# Shaping a nanobody against a TfoX domain

The target is a bacterial TfoX N-terminal domain-containing protein: MPNIEAVWARIQEHESEEFHQIRGKAFHYGMFGGSIALSTTNQQIAKSDFEKALERVPLRNTVPVQDLRGPSYIYAILMDKRIRQNDW

The starting nanobody is: QVQLVESGGGSVQAGGSLRLSCAASGQTLFNFSIGWFRQAPGKEREGVAALITFLGRAYYADSVKGRFTVSLDNAKNTVYLQMNSLKPEDTALYYCAAVRKGQEVSLSESSYAYWGQGTQVTVSA

The site spans the target's helical W8 and Q12, the E15–S16 loop, and the strands and loops from H28 to Q44. Numbering is sequential along each chain, without an antibody scheme. Structures and outcomes alike come from a prediction model, not from measurement. Each step alters the baseline, the best design so far.

## Around the target's strands

If we swap in L55Y+V105M, does the modelled binder hold on any differently? Yes, it loses hold badly. In CDR2, L55 lies against the target's H28, Y29, A37 and S39; in CDR3, V105 touches target F32 and forms backbone hydrogen bonds with M31 and G33. The variant has no reliable pose. Either larger side chain might crowd the site.

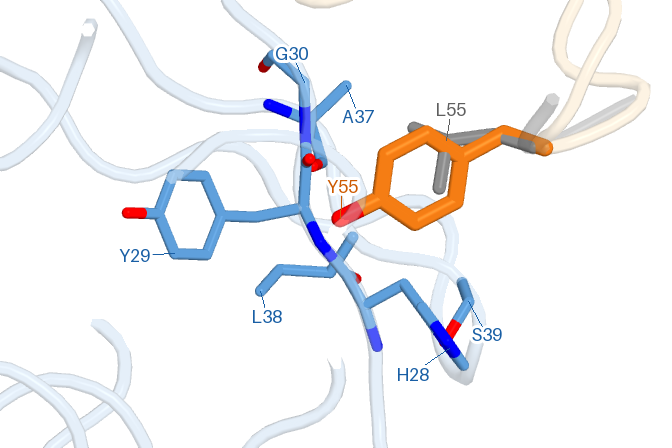
L55Y overlaid on the baseline pose near target H28, Y29 and A37, with the old side chain gray, the new orange and target residues blue. Dashes in these pictures mark polar contacts in a single prediction; only those that persist from model to model count as bonds in the text.

What happens to predicted affinity with I52L+L107F? It rises sharply, making this the baseline. Binder position 52 trades target F32 for G30, while F107 reaches F32, where L107 had no steady contact. Binder E104 also gains a hydrogen bond to target W8, and R57 exchanges target N42 for A37. Aromatic packing plausibly helps, though neither substitution is tested alone.

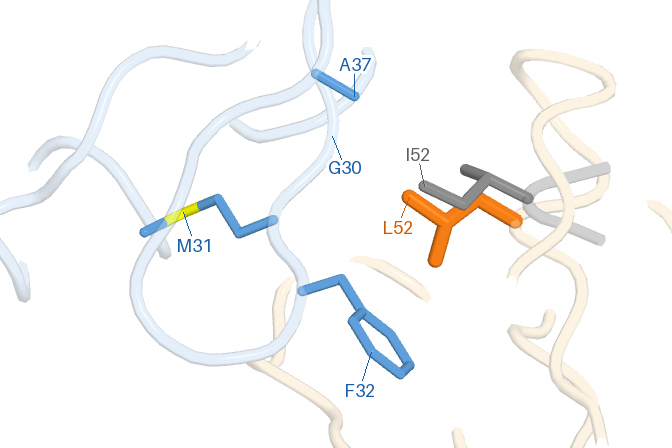
I52L beside target G30, M31 and F32.

Is L55N+V105L predicted to bind worse than the baseline? Yes, far worse, and it finds no dependable pose. Polar asparagine may poorly replace leucine against the target's H28 and Y29, or the longer L105 may fit badly against target F32.

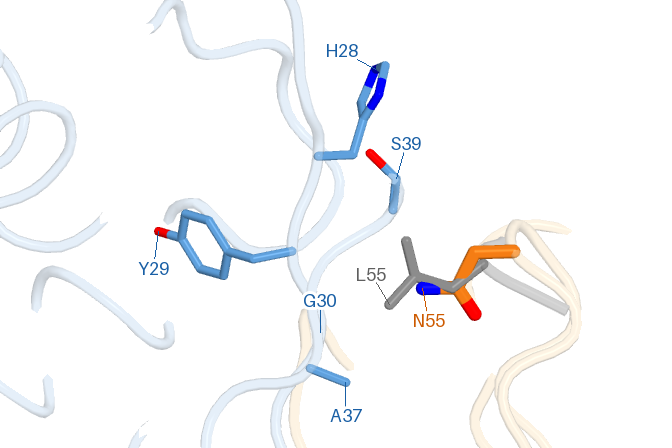
L55N overlaid on the baseline pose near target H28, Y29 and A37.

## CDR3 and the target's helix

If E104Y were the only difference, would predicted binding stay the same? No, it would fall steeply. Tyrosine keeps the packing on the target's Q12 and M31 but loses glutamate's hydrogen bonds to W8 and the G34 backbone. A compact polar group seems to suit this spot better than a ring.

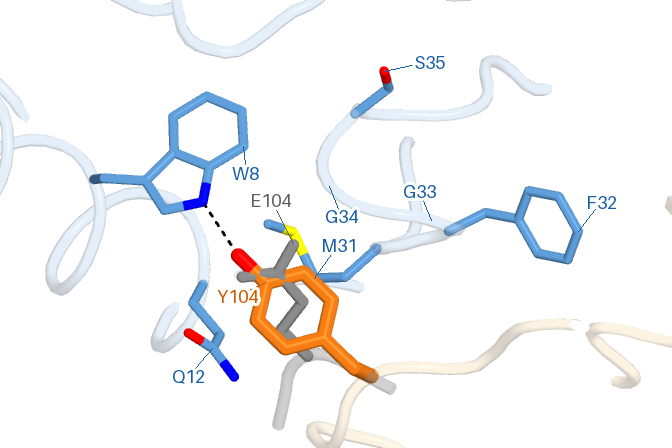
E104Y among target W8, Q12, M31 and G34.

Predicted gain, loss or no change from G102T+S106V? A large loss, with no trustworthy pose. Binder G102 hydrogen-bonds through its backbone to target E15, while S106 only grazes target F32 and G33. Threonine may obstruct that close backbone approach, though valine could also contribute.

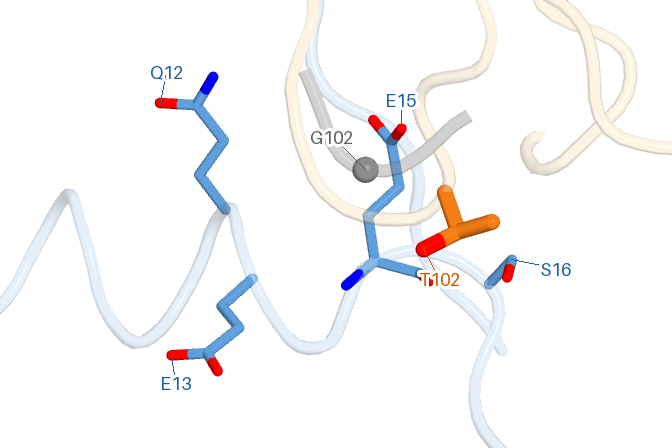
G102T overlaid on the baseline pose near target Q12, E15 and S16.

## Around the target's G30 and F32

Is modelled binding impaired by L52G+F54N? Yes, severely, and the placement becomes uncertain. Both original side chains cover target G30, with F54 also resting on E15 and S16. Glycine leaves the target's backbone exposed, so shrinking both binder residues probably removes a useful hydrophobic cover.

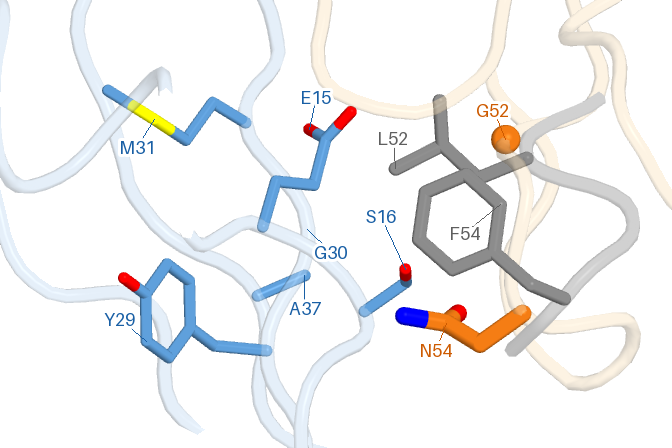
L52G+F54N overlaid on the baseline pose near target E15, S16 and G30.

With L52F+Y59N swapped in, does the predicted hold change? Yes, it weakens greatly, and no convincing pose emerges. Phenylalanine may be too bulky over target G30, while asparagine removes the ring that binder Y59 sets against target F32. Either could explain the loss.

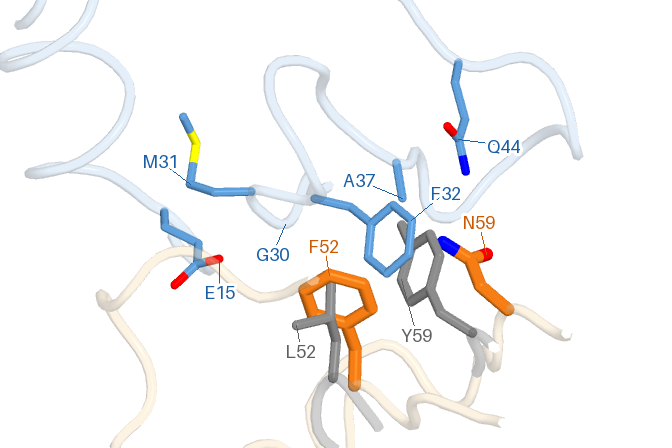
L52F+Y59N near target G30, F32 and Q44.

What does S106T do to predicted affinity? It rises, and the baseline takes on T106. Like serine, threonine merely brushes the target's F32 and G33. Binder Q103 gains a backbone hydrogen bond to target Q12, while E104 loses its contacts with target W8, Q12 and M31, so the W8 bond appears dispensable here. These contacts do not clearly explain the gain.

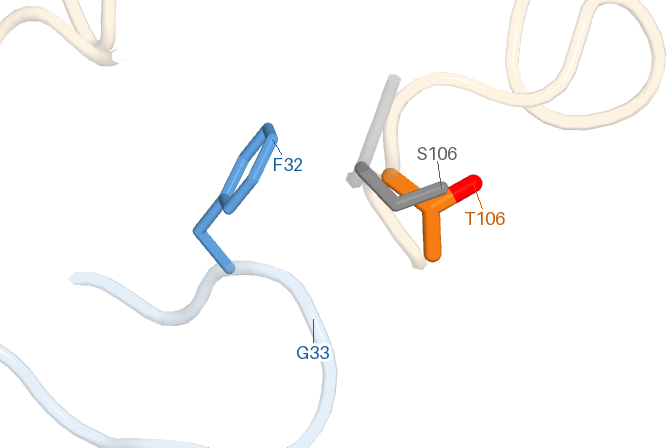
S106T beside target F32 and G33.

## Along the target's Q12 to S16

Is F54Q expected to bind worse than the baseline? Yes, plainly worse. Glutamine adds a hydrogen bond to target S16 and keeps the backbone bond to H28, but gives up packing on E15 and G30. The new bond apparently cannot replace the ring's broad contact.

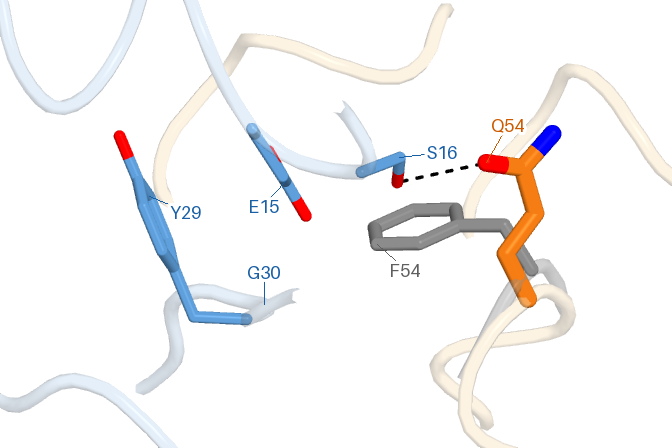
F54Q beside target E15, S16 and G30.

If S33A+Q103R were the only difference, would modelled binding stay the same? No, it would increase, so both substitutions join the baseline. Binder position 33, in CDR1, has no steady contact before or after, and R103 only skims target Q12 and E15. The backbone bond to Q12 passes from binder position 103 to E104, which also regains target W8, while binder K101 hydrogen-bonds to target S16. The benefit may be indirect, and neither substitution can claim it alone.

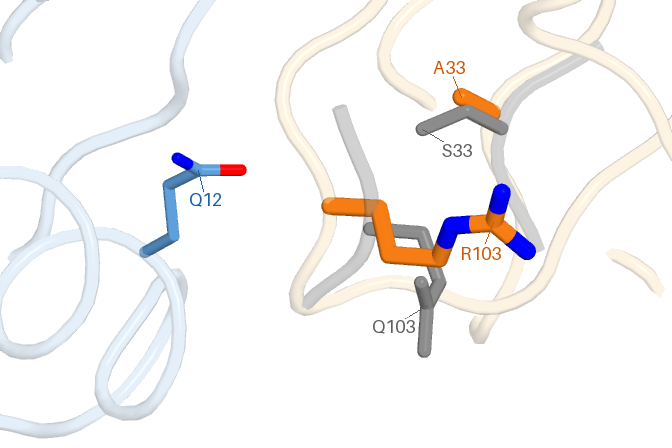
S33A+Q103R, with target Q12 drawn.

Gain, loss or no change in predicted binding from G102L? A heavy loss, leaving no reliable pose. This isolates the binder glycine whose backbone meets target E15. The loop probably needs its small size or its freedom to bend, which would also fit the earlier threonine result.

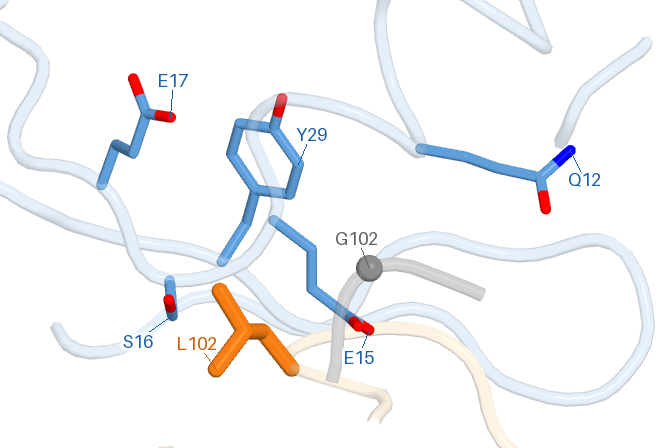
G102L overlaid on the baseline pose near target E15, S16 and Y29.

## CDR2 across the strands

Does L52Q impair predicted binding? Yes, drastically, and the model cannot settle on a pose. Leucine's contact with target G30 is nonpolar, and a similarly sized amide there may lack hydrogen-bond partners. The variants so far suggest a preference for a medium aliphatic side chain.

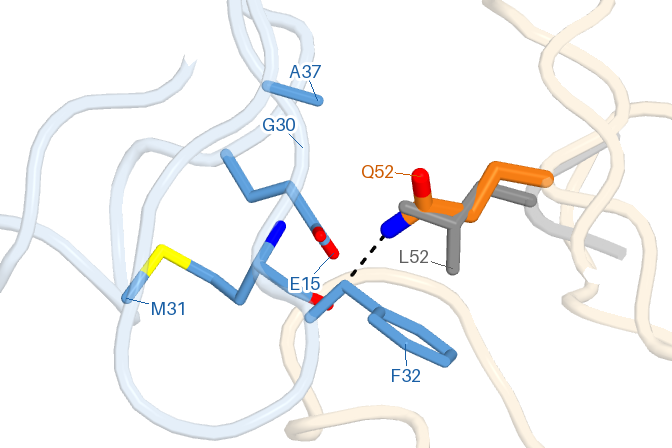
L52Q near target G30, M31 and F32.

If we swap in F54Q+R57W, does the modelled grip differ? Yes, it is much weaker. Tryptophan spreads over the target's Y29, G30 and A37 to S39, but loses arginine's hydrogen bond to the L38 backbone, and binder L55 leaves target H28, Y29 and A37. Q54 again trades packing for a bond to target S16. The tryptophan may displace L55, but F54Q, already unfavorable, prevents assigning blame.

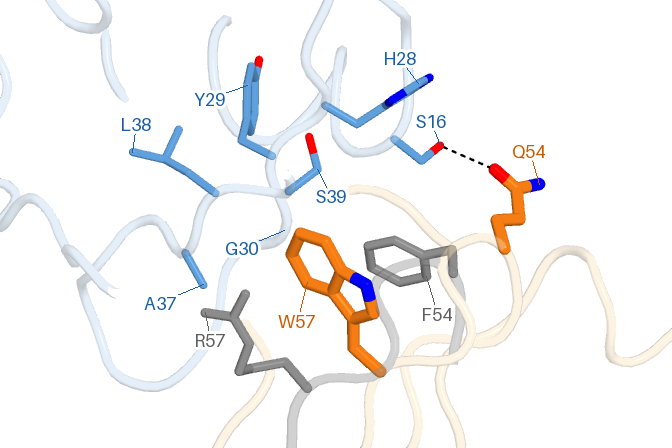
F54Q+R57W near target S16, Y29, A37 and L38.

What happens to predicted affinity when F54Q enters this baseline alone? It falls, this time steeply. Glutamine again bonds to target S16 and abandons E15 and G30. Binder K101 also loses S16, and E104 loses its backbone bond to target Q12. The ring may therefore help support CDR3's contacts too.

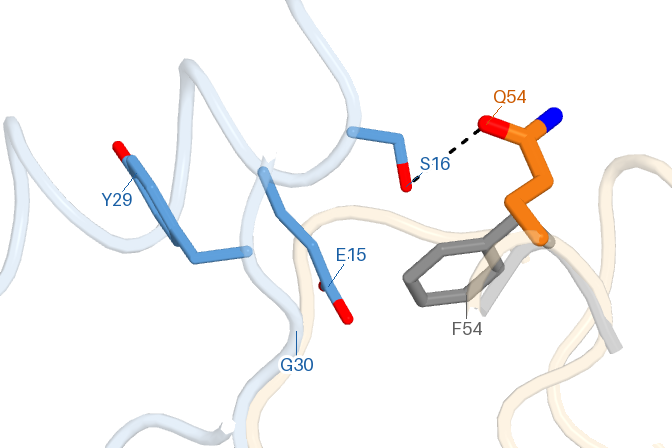
F54Q near target E15, S16, Y29 and G30.

## The polar contacts of CDR3

Is K101N+E104M a worse binder than the baseline in the model? Yes, much worse, with no credible pose. K101 packs against and hydrogen-bonds to target S16, while E104 bonds to the target's W8, Q12 and G34. Asparagine may lack lysine's reach, and methionine lacks glutamate's carboxylate; their effects cannot be separated.

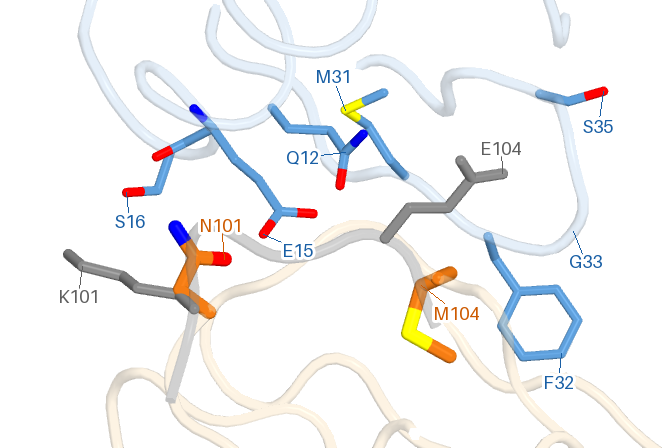
K101N+E104M overlaid on the baseline pose near target Q12, S16 and M31.

Would predicted binding stay the same with only Y59F+G102P changed? No, it would drop sharply, and the pose becomes unreliable. Phenylalanine keeps a ring that could meet target F32, whereas proline restricts the backbone and removes its NH near target E15. Given G102L, proline is the likelier culprit.

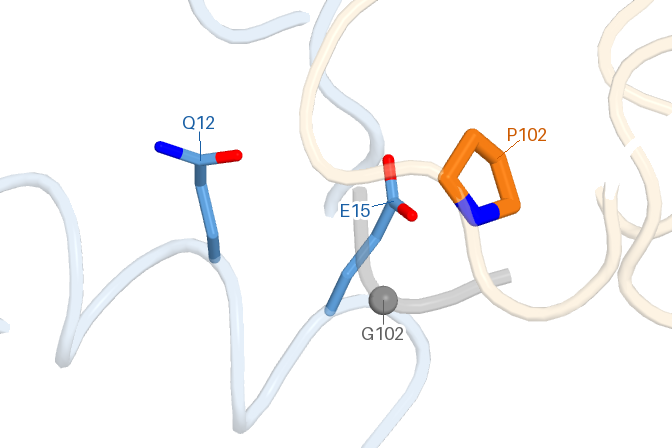
G102P overlaid on the baseline pose near target Q12 and E15.

## What this target wants

The best design carries S33A+I52L+Q103R+S106T+L107F and is predicted to bind far better than the start, with a confidently modelled interface: QVQLVESGGGSVQAGGSLRLSCAASGQTLFNFAIGWFRQAPGKEREGVAALLTFLGRAYYADSVKGRFTVSLDNAKNTVYLQMNSLKPEDTALYYCAAVRKGREVTFSESSYAYWGQGTQVTVSA

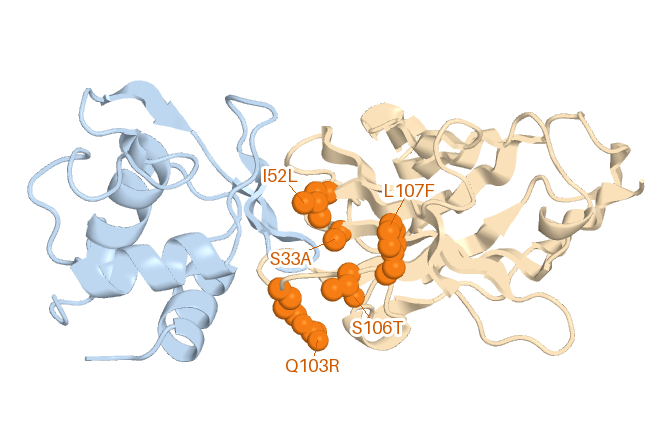
The final complex, with the target pale blue, the binder pale orange and the changed side chains as orange spheres.

The predictions favor hydrophobic cover over the target's strands: binder L52 and F54 over target G30, L55 against H28 and Y29, and A50, Y59, V105 and F107 around F32. The clearest preferences are an aliphatic residue at binder position 52 and a ring at 54; support for L55, Y59 and V105 comes only from paired substitutions.

Around that patch, they favor glycine at binder position 102 beside target E15, and glutamate at 104 toward W8, Q12 and G34. Long polar side chains at binder positions 57 and 101 reach target L38 and S16, though neither is tested alone. T106 helps despite little contact. The predictions argue against glutamine at 52 or 54, added bulk at 102 and tyrosine at 104.